The surface that this binder covers is built mostly from loops and strands, with hydrophobic and aromatic side chains set among polar and charged ones. It belongs to a Knr4/Smi1-like domain-containing protein from Acaryochloris, and the binder is a helical miniprotein of 74 residues.

Target sequence: MDQALVFGNTYRILVKELFGTELTSDYGFLDGEIAIIEQCLRAKLPLALREYYQVLGRFDRLNTAHNHLLTLDEMSFSGSMLRFMDENQSVCTWAIHQADLNKPNPPVYQGNPISHPRWYDEKLQLSEFLTLMIYQQAVWGGLEFIGDHCNSSRLLPNLDSSWVKVFDHAGLRIWRHEGMLISNLRDDDCCICATEHPSSFEYLLQELGFEPQ

Starting binder sequence: SKDVKMYFGGFSRVFDDPKEMVEWLEDVIEEKKKDLGNKKNREVIKNITKAAYKIMEKYGIDEEDTNLLKILSS

Here is the predicted structure of the unmutated complex.
């Protein structure tokens, strides 16, 4: 009965395509578990975030690979902002404004994790942000095989049309071909690639010139 | 506004002034110093301090024009 999911099937399909993992019920939180936290918060989670926790909220390999998705019991308000994810080294946190919680797919904000945070528009809707995090978490620690290529200026212009740029946001760029990912931070000489599959990794090494980490 | 960007562990933000990057990091260090018994906080302080000095070097920001040394020594 997955027909009720508006956003969650997109997350499930992407994880299967990248990791080869079928997200069974053990990978998510039960509706009752989420409802308990919503009651404690006196707020409903936006649908895009609620369905993320339902489908893959327990998939720690992904959710803590680099940045850290807050567990349900860690979710809290910082002033008017409901926090849901922390940057890897706590440089920032991501949140949703309480006035936007009634929207199924609200904008995301980033802020510094201090007593009186300054908040800035991430310029992504929540589902786009969560999709970006699936990609970023996968390529920066989640996937089994990881490689580097430190001549980005030669590699990236020569990627053929099988590579689709799936994100270009705030200087982070991610390309995808089947279950393979390549990421680059703008102005960085290096790219990182990743895949779950040994044969795909052999292709990245032999045809694109990546080296194993 | 200036197009001065900070990229750090998946974080990306446009700043008007590179000194604002340092101020952002100083604020986080100061907050984490409130609980130095926490091992995670000590590691965050160490890593963010390194990042702040790299930014200062890249943009020619003198340590005396920041609060970083004062925050670290208090």
């Amino acid at each position: 009965m997955d027909q009720a999911l508006v956003f969650g099937n997109t997350y499930r399909i992407l994880v299967k395509e990248l990791f080869g993992t079928e997200l069974t019920s053990d990978y998510g939180f039960l509706d009752g578990e989420i409802a308990i936290i919503e009651q404690c918060l006196r707020a409903k989670l936006p649908l895009a975030l609620r369905e993320y926790y339902q489908v893959l909220g327990r998939f720690d390999r992904l959710n803590t690979a680099h940045n850290h998705l807050l567990t349900l019991d860690e979710m809290s308000f910082s002033g008017s902002m409901l926090r849901f994810m922390d940057e890897n080294q706590s440089v920032c946190t991501w949140a949703i404004h309480q006035a936007d919680l009634n929207k199924p797919n609200p904008p995301v904000y980033q802020g510094n994790p201090i007593s009186h945070p300054r908040w800035y528009d991430e310029k992504l809707q929540l589902s786009e942000f969560l999709t970006l995090m699936i990609y970023q978490q996968a390529v920066w620690g989640g996937l089994e095989f990881i490689g580097d290529h430190c001549n980005s200026s030669r590699l990236l212009p020569n990627l053929d049309s099988s590579w689709v740029k799936v994100f270009d946001h705030a200087g982070l760029r991610i390309w995808r071909h089947e279950g393979m990912l390549i990421s680059n931070l703008r102005d960085d000489d290096c790219c990182i690639c990743a895949t779950e599959h040994p044969s795909s990794f052999e292709y990245l090494l032999q045809e694109l010139g990546f080296e194993p980490q | 506004s200036k197009d001065v960007k900070m990229y750090f562990g998946g974080f990306s933000r446009v700043f008007d002034d590179p000194k604002e990057m340092v101020e952002w990091l100083e604020d986080v260090i100061e907050e984490k110093k409130k609980d130095l018994g926490n091992k995670k906080n000590r590691e965050v302080i160490k890593n963010i301090t390194k990042a702040a000095y790299k930014i200062m070097e890249k943009y020619g920001i003198d340590e005396e024009d920041t609060n970083l040394l004062k925050i670290l020594s208090s």

Every structure here is a computed model, and every effect on binding is a prediction drawn from it, not a measurement.

At the start, F8 and F11 in the binder's first helix, L25 in its second and I48 in its third gather around target V91. The second helix also runs along target N112 to S115, and binder D27 pairs with target R118.

The first mutant, S12→H, is predicted to be on par with the starting design. In helix 1, histidine keeps serine's backbone hydrogen bond to target Q110, but exchanges contacts with target A170 for a hydrogen bond to E122 and packing against L172. The trade appears even, and serine stays.

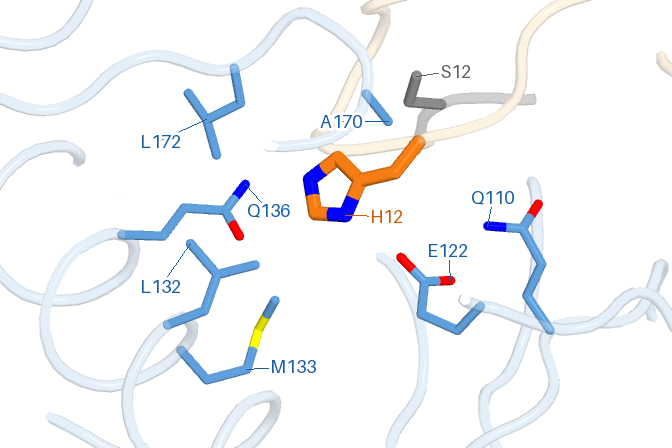
S12→H near target Q110, E122, A170 and L172, with the old side chain gray, the new one orange and target residues blue. Each close-up shows one of several predicted models, with close polar atoms joined by dashes; the text goes by what most predictions agree on, which may be fewer bonds.

V28→I makes no appreciable difference to predicted binding. The larger side chain in helix 2 reaches target V91 as well as P113, but the binder shifts and its N47 leaves target Q89. Gain and loss may cancel, and valine is retained.

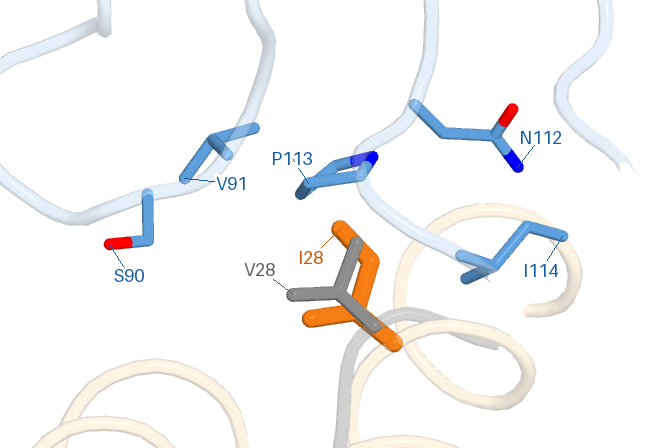
V28→I beside target V91, P113 and their neighbors.

With W24→N, the binder is expected to bind more tightly. Tryptophan in helix 2 lies against target G111, N112 and Y120 and hydrogen-bonds to the V91 backbone. Asparagine instead hydrogen-bonds to target N112 and Y120. The smaller residue seems to let the binder resettle: its G10 and F11 gain backbone hydrogen bonds to target Q110, and its R13 forms a salt bridge with target E122. This becomes the best design so far.

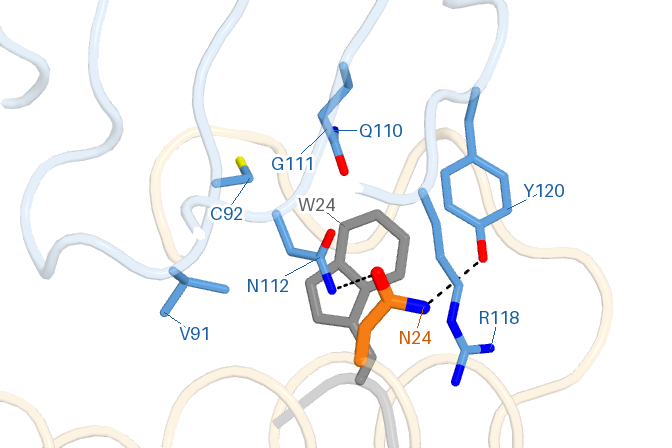
W24→N among target V91, G111, N112 and Y120.

R13→L + E23→L + D27→S is predicted to give a far poorer binder than the best design so far. All three original side chains form salt bridges, R13 with target E122 and the two helix 2 acids with target R118. Without them the binder docks differently, with L13 against target V91 and C92. Lost charge pairing is a plausible cause, though no single change can be blamed, and none is kept.

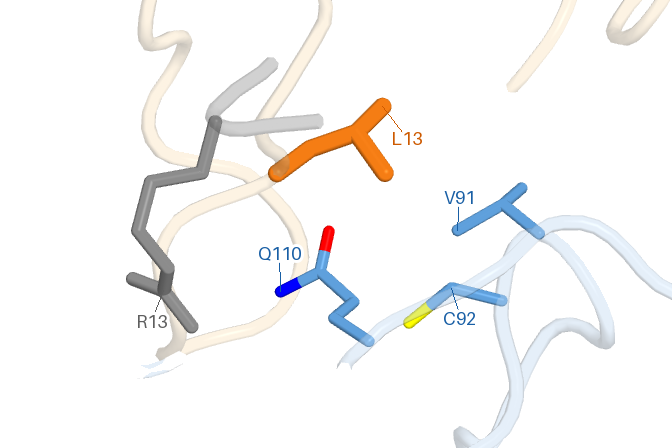
R13→L near target V91, C92 and Q110, with the old binder overlaid on the new pose.

G9→Y makes the modelled binding much worse and is discarded. Glycine in helix 1 forms backbone hydrogen bonds with target N67 and Q136, whereas tyrosine rests on target L185 in a shifted complex. The ring probably prevents the close approach that those bonds require.

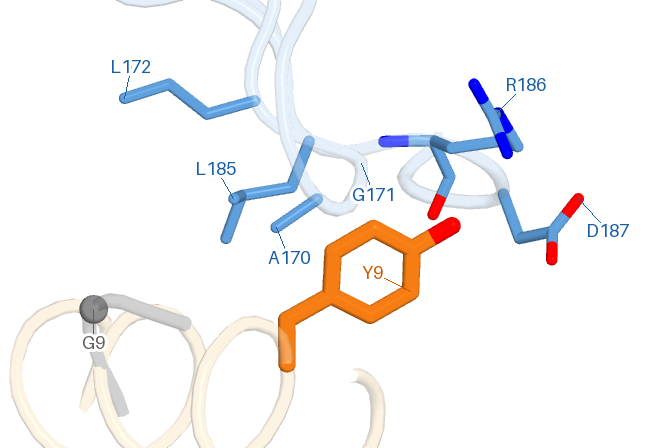
G9→Y near target A170, L172 and L185, with the old binder overlaid on the new pose.

With F11→Q + D27→E + N47→L, the binder is expected to bind far less tightly. Glutamine only grazes the target where phenylalanine covered V91 and C92 and made a backbone bond to Q110. Binder E27 still pairs with target R118 and adds contacts with N112 and I114, while binder L47 stays on target Q89. Position 11 is thus the natural suspect, but the binder also shifts and the effects cannot be separated. All three changes are dropped.

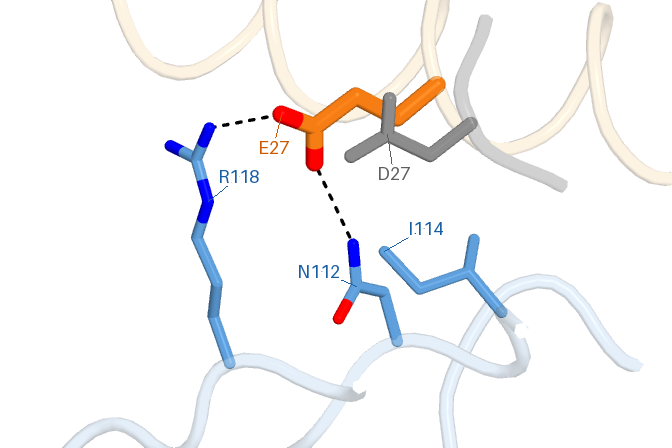
D27→E beside target N112, I114 and R118.

D3→Y + G10→Y + K39→E yields a better predicted binder. In helix 1, Y3 reaches target Q89, where aspartate had no lasting contact. Binder Y10 preserves the backbone bond to target Q110, lays its ring against E87, C92 and W94, and hydrogen-bonds to N67 and E87. Tyrosine's ring and hydroxyl seem suited to this mixed patch. Position 39 stays off the interface, so the tyrosines are the likelier contributors, but all three changes are carried forward.

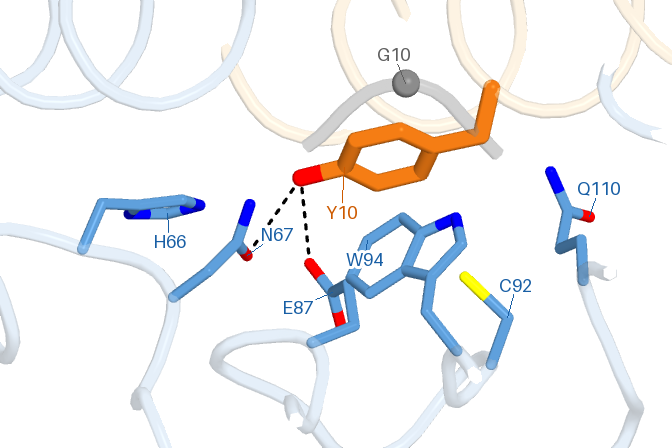
G10→Y among target N67, E87, C92, W94 and Q110.

Y10→E + K34→R leaves computed binding about the same. Glutamate hydrogen-bonds to target H66, N67 and Q136 and lies against W94 and W140, which may offset its closeness to the like-charged E87. In helix 2, arginine loses lysine's hydrogen bond to target S115. Position 10 appears to accept quite different chemistries, but the pair is not adopted.

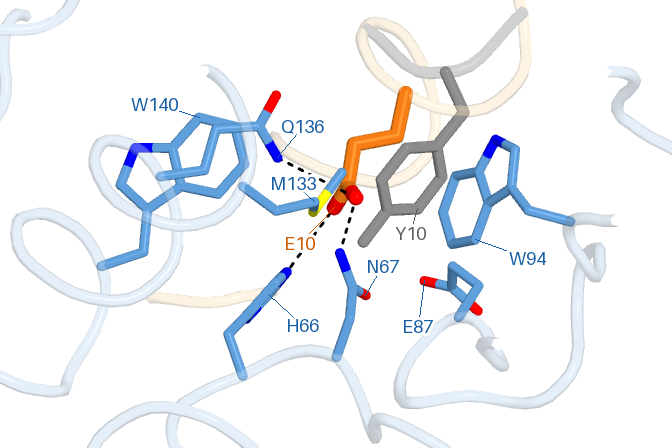
Y10→E among target H66, N67, E87, W94, Q136 and W140.

With K32→G, binding is expected to be much weaker, so lysine stays. It only brushes target Q89 and S90, and that contact hardly explains so large a loss. Glycine may destabilize helix 2, which could account for more distant effects, such as binder V44 leaving target Q89.

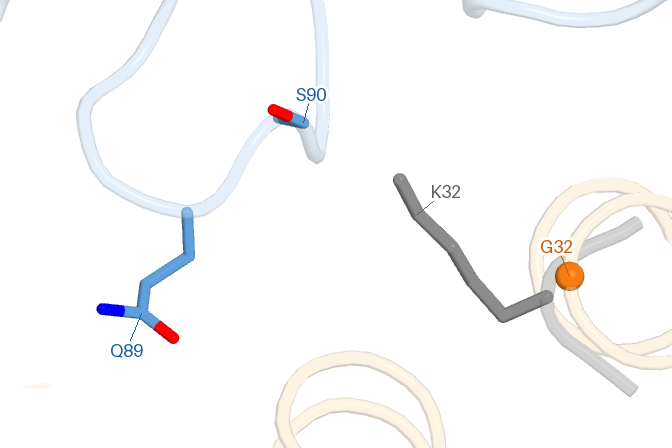
K32→G beside target Q89 and S90.

K2→F + K32→L is predicted to make a poorer binder and is set aside. In helix 1, phenylalanine keeps lysine's contact with target W140 and adds H66, while L32 has no stable target contact. Leucine favors helices, so if position 32 is responsible here, helix stability alone cannot explain the preference for lysine.

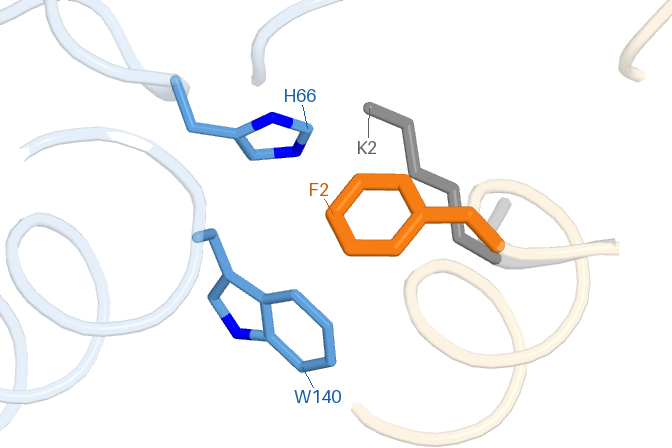
K2→F next to target H66 and W140.

Y7→L + F15→I improves the modelled binding. Leucine in helix 1 remains on target V91 and touches E87 in place of Q89, while isoleucine in the following loop keeps the contact with target Y120. Binder Y3 now reaches target H66 and hydrogen-bonds to E87, perhaps because its smaller neighbor leaves room. Although some hydrogen bonds disappear elsewhere, both changes enter the best design so far.

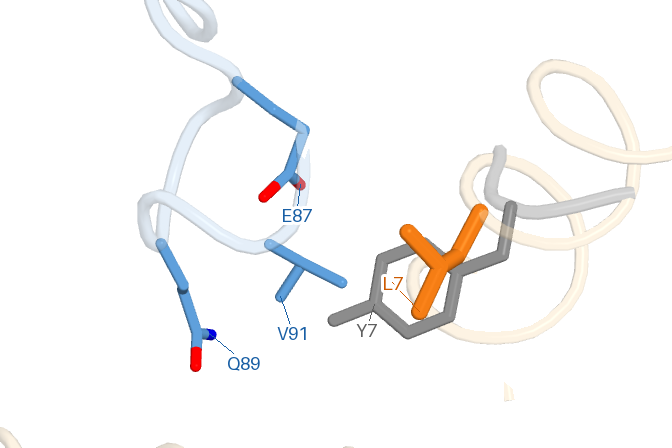
Y7→L beside target E87, Q89 and V91.

With R13→P + V28→S, the binder is expected to hold the target far less tightly. Proline still touches target A170, but it cannot form the salt bridge to E122 and may distort helix 1. Position 28 makes only glancing contacts with either side chain. The binder shifts, drawing its Y3 away from target E87 and Q89, and neither change is kept.

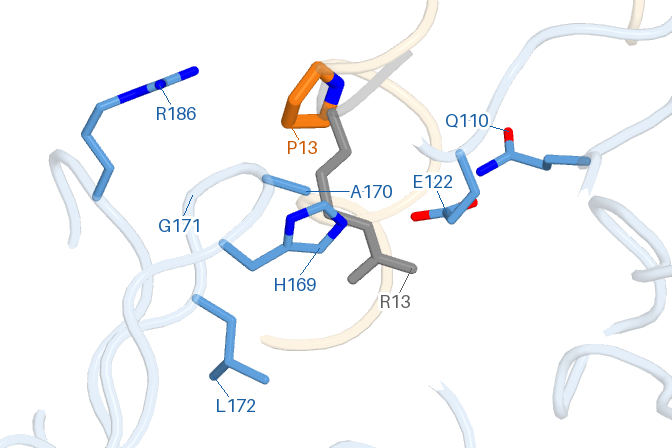
R13→P near target Q110, E122 and A170.

M6→L is computed to be level with the best design so far. Both side chains reach from helix 1 to target H66 and W140, suggesting that either hydrophobic shape can cover these rings. Methionine remains.

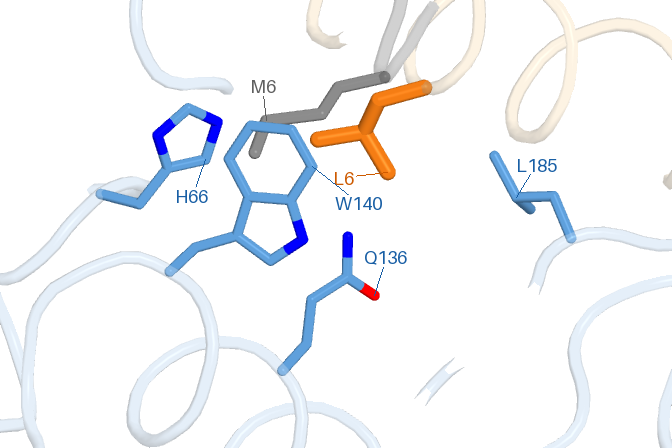
M6→L among target H66, Q136, W140 and L185.

Y3→L + L7→N makes predicted binding far worse and is rejected. Leucine loses tyrosine's contacts with target H66, E87 and Q89, and asparagine leaves target E87 and V91 for W140. The salt bridge from binder K5 to target D188 also breaks. Together, the changes seem to loosen the anchoring of helix 1.

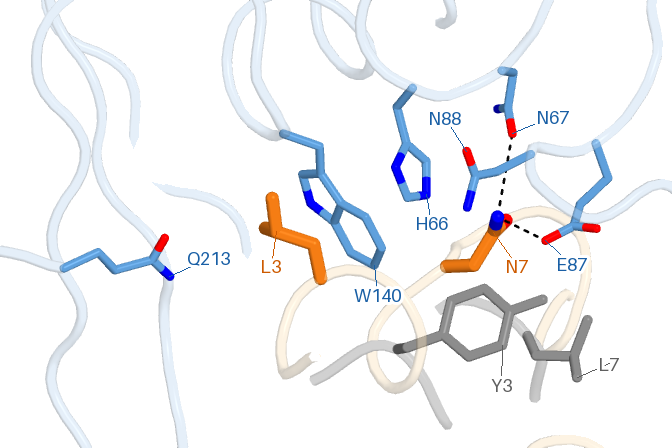
Y3→L + L7→N near target H66, E87 and W140, with the old binder overlaid on the new pose.

With I15→F + E20→D, the binder is expected to bind about as tightly as before. Phenylalanine, like isoleucine, lies against target Y120. The shorter acid in helix 2 loses target R118 and Y120, but binder E31 gains hydrogen bonds to target S115, which may compensate. The design keeps I15 and E20.

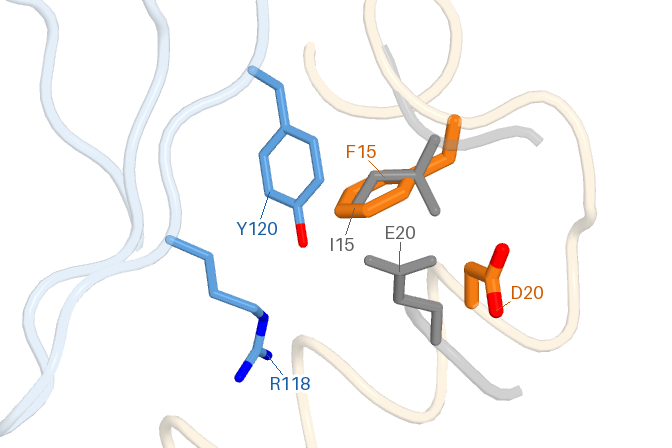
I15→F + E20→D beside target R118 and Y120.

F11→I is predicted to give a better binder and is kept. By now this helix 1 phenylalanine only skims target V91, C92 and Q110, and isoleucine skims Q110 alone. Binder N24 comes to rest against target N112 but loses its hydrogen bonds to N112 and Y120. These contacts do not explain the improvement.

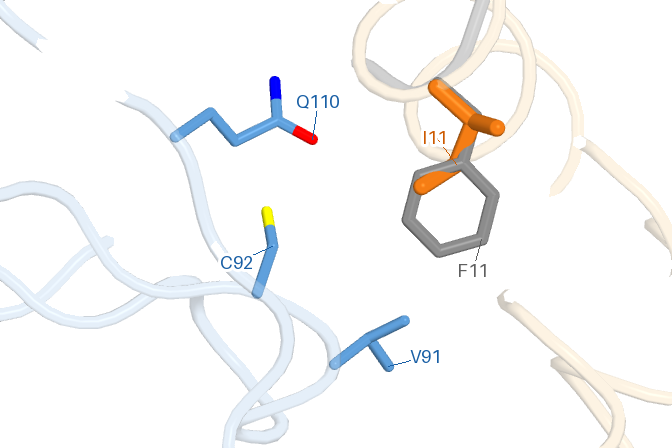
F11→I near target V91, C92 and Q110.

The best design overall carries D3→Y + Y7→L + G10→Y + F11→I + F15→I + W24→N + K39→E. It is predicted to bind far better than the starting design, and its interface is modelled with confidence.

Final binder sequence: SKYVKMLFGYISRVIDDPKEMVENLEDVIEEKKKDLGNEKNREVIKNITKAAYKIMEKYGIDEEDTNLLKILSS

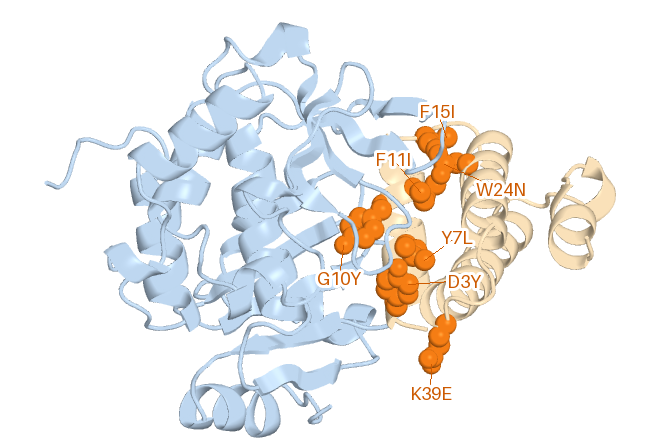
The final complex, with the target pale blue, the binder pale orange and side chains that differ from the start as orange spheres.

Against this target, the predictions favor a binder anchored through helix 1. Tyrosines at binder positions 3 and 10 combine packing with hydrogen bonds around target H66, N67 and E87, although glutamate appears tolerated at 10. Methionine or leucine at 6 covers target W140, leucine at 7 meets target V91, and isoleucine is preferred to phenylalanine at 11. Binder K2, K5 and R13 supply positive partners for target D148, D188 and E122. Beyond this helix, the favored design has a hydrophobic residue at 15 against target Y120, asparagine in place of tryptophan at 24 beside target N112, and helix 3 over target Q89 and V91.

The models argue most directly against a bulky ring at binder position 9 and glycine at 32. Less certainly, because the changes come in groups, they also disfavor replacing R13 or Y3, removing both acids at 23 and 27, and putting polar amides at 7 or 11.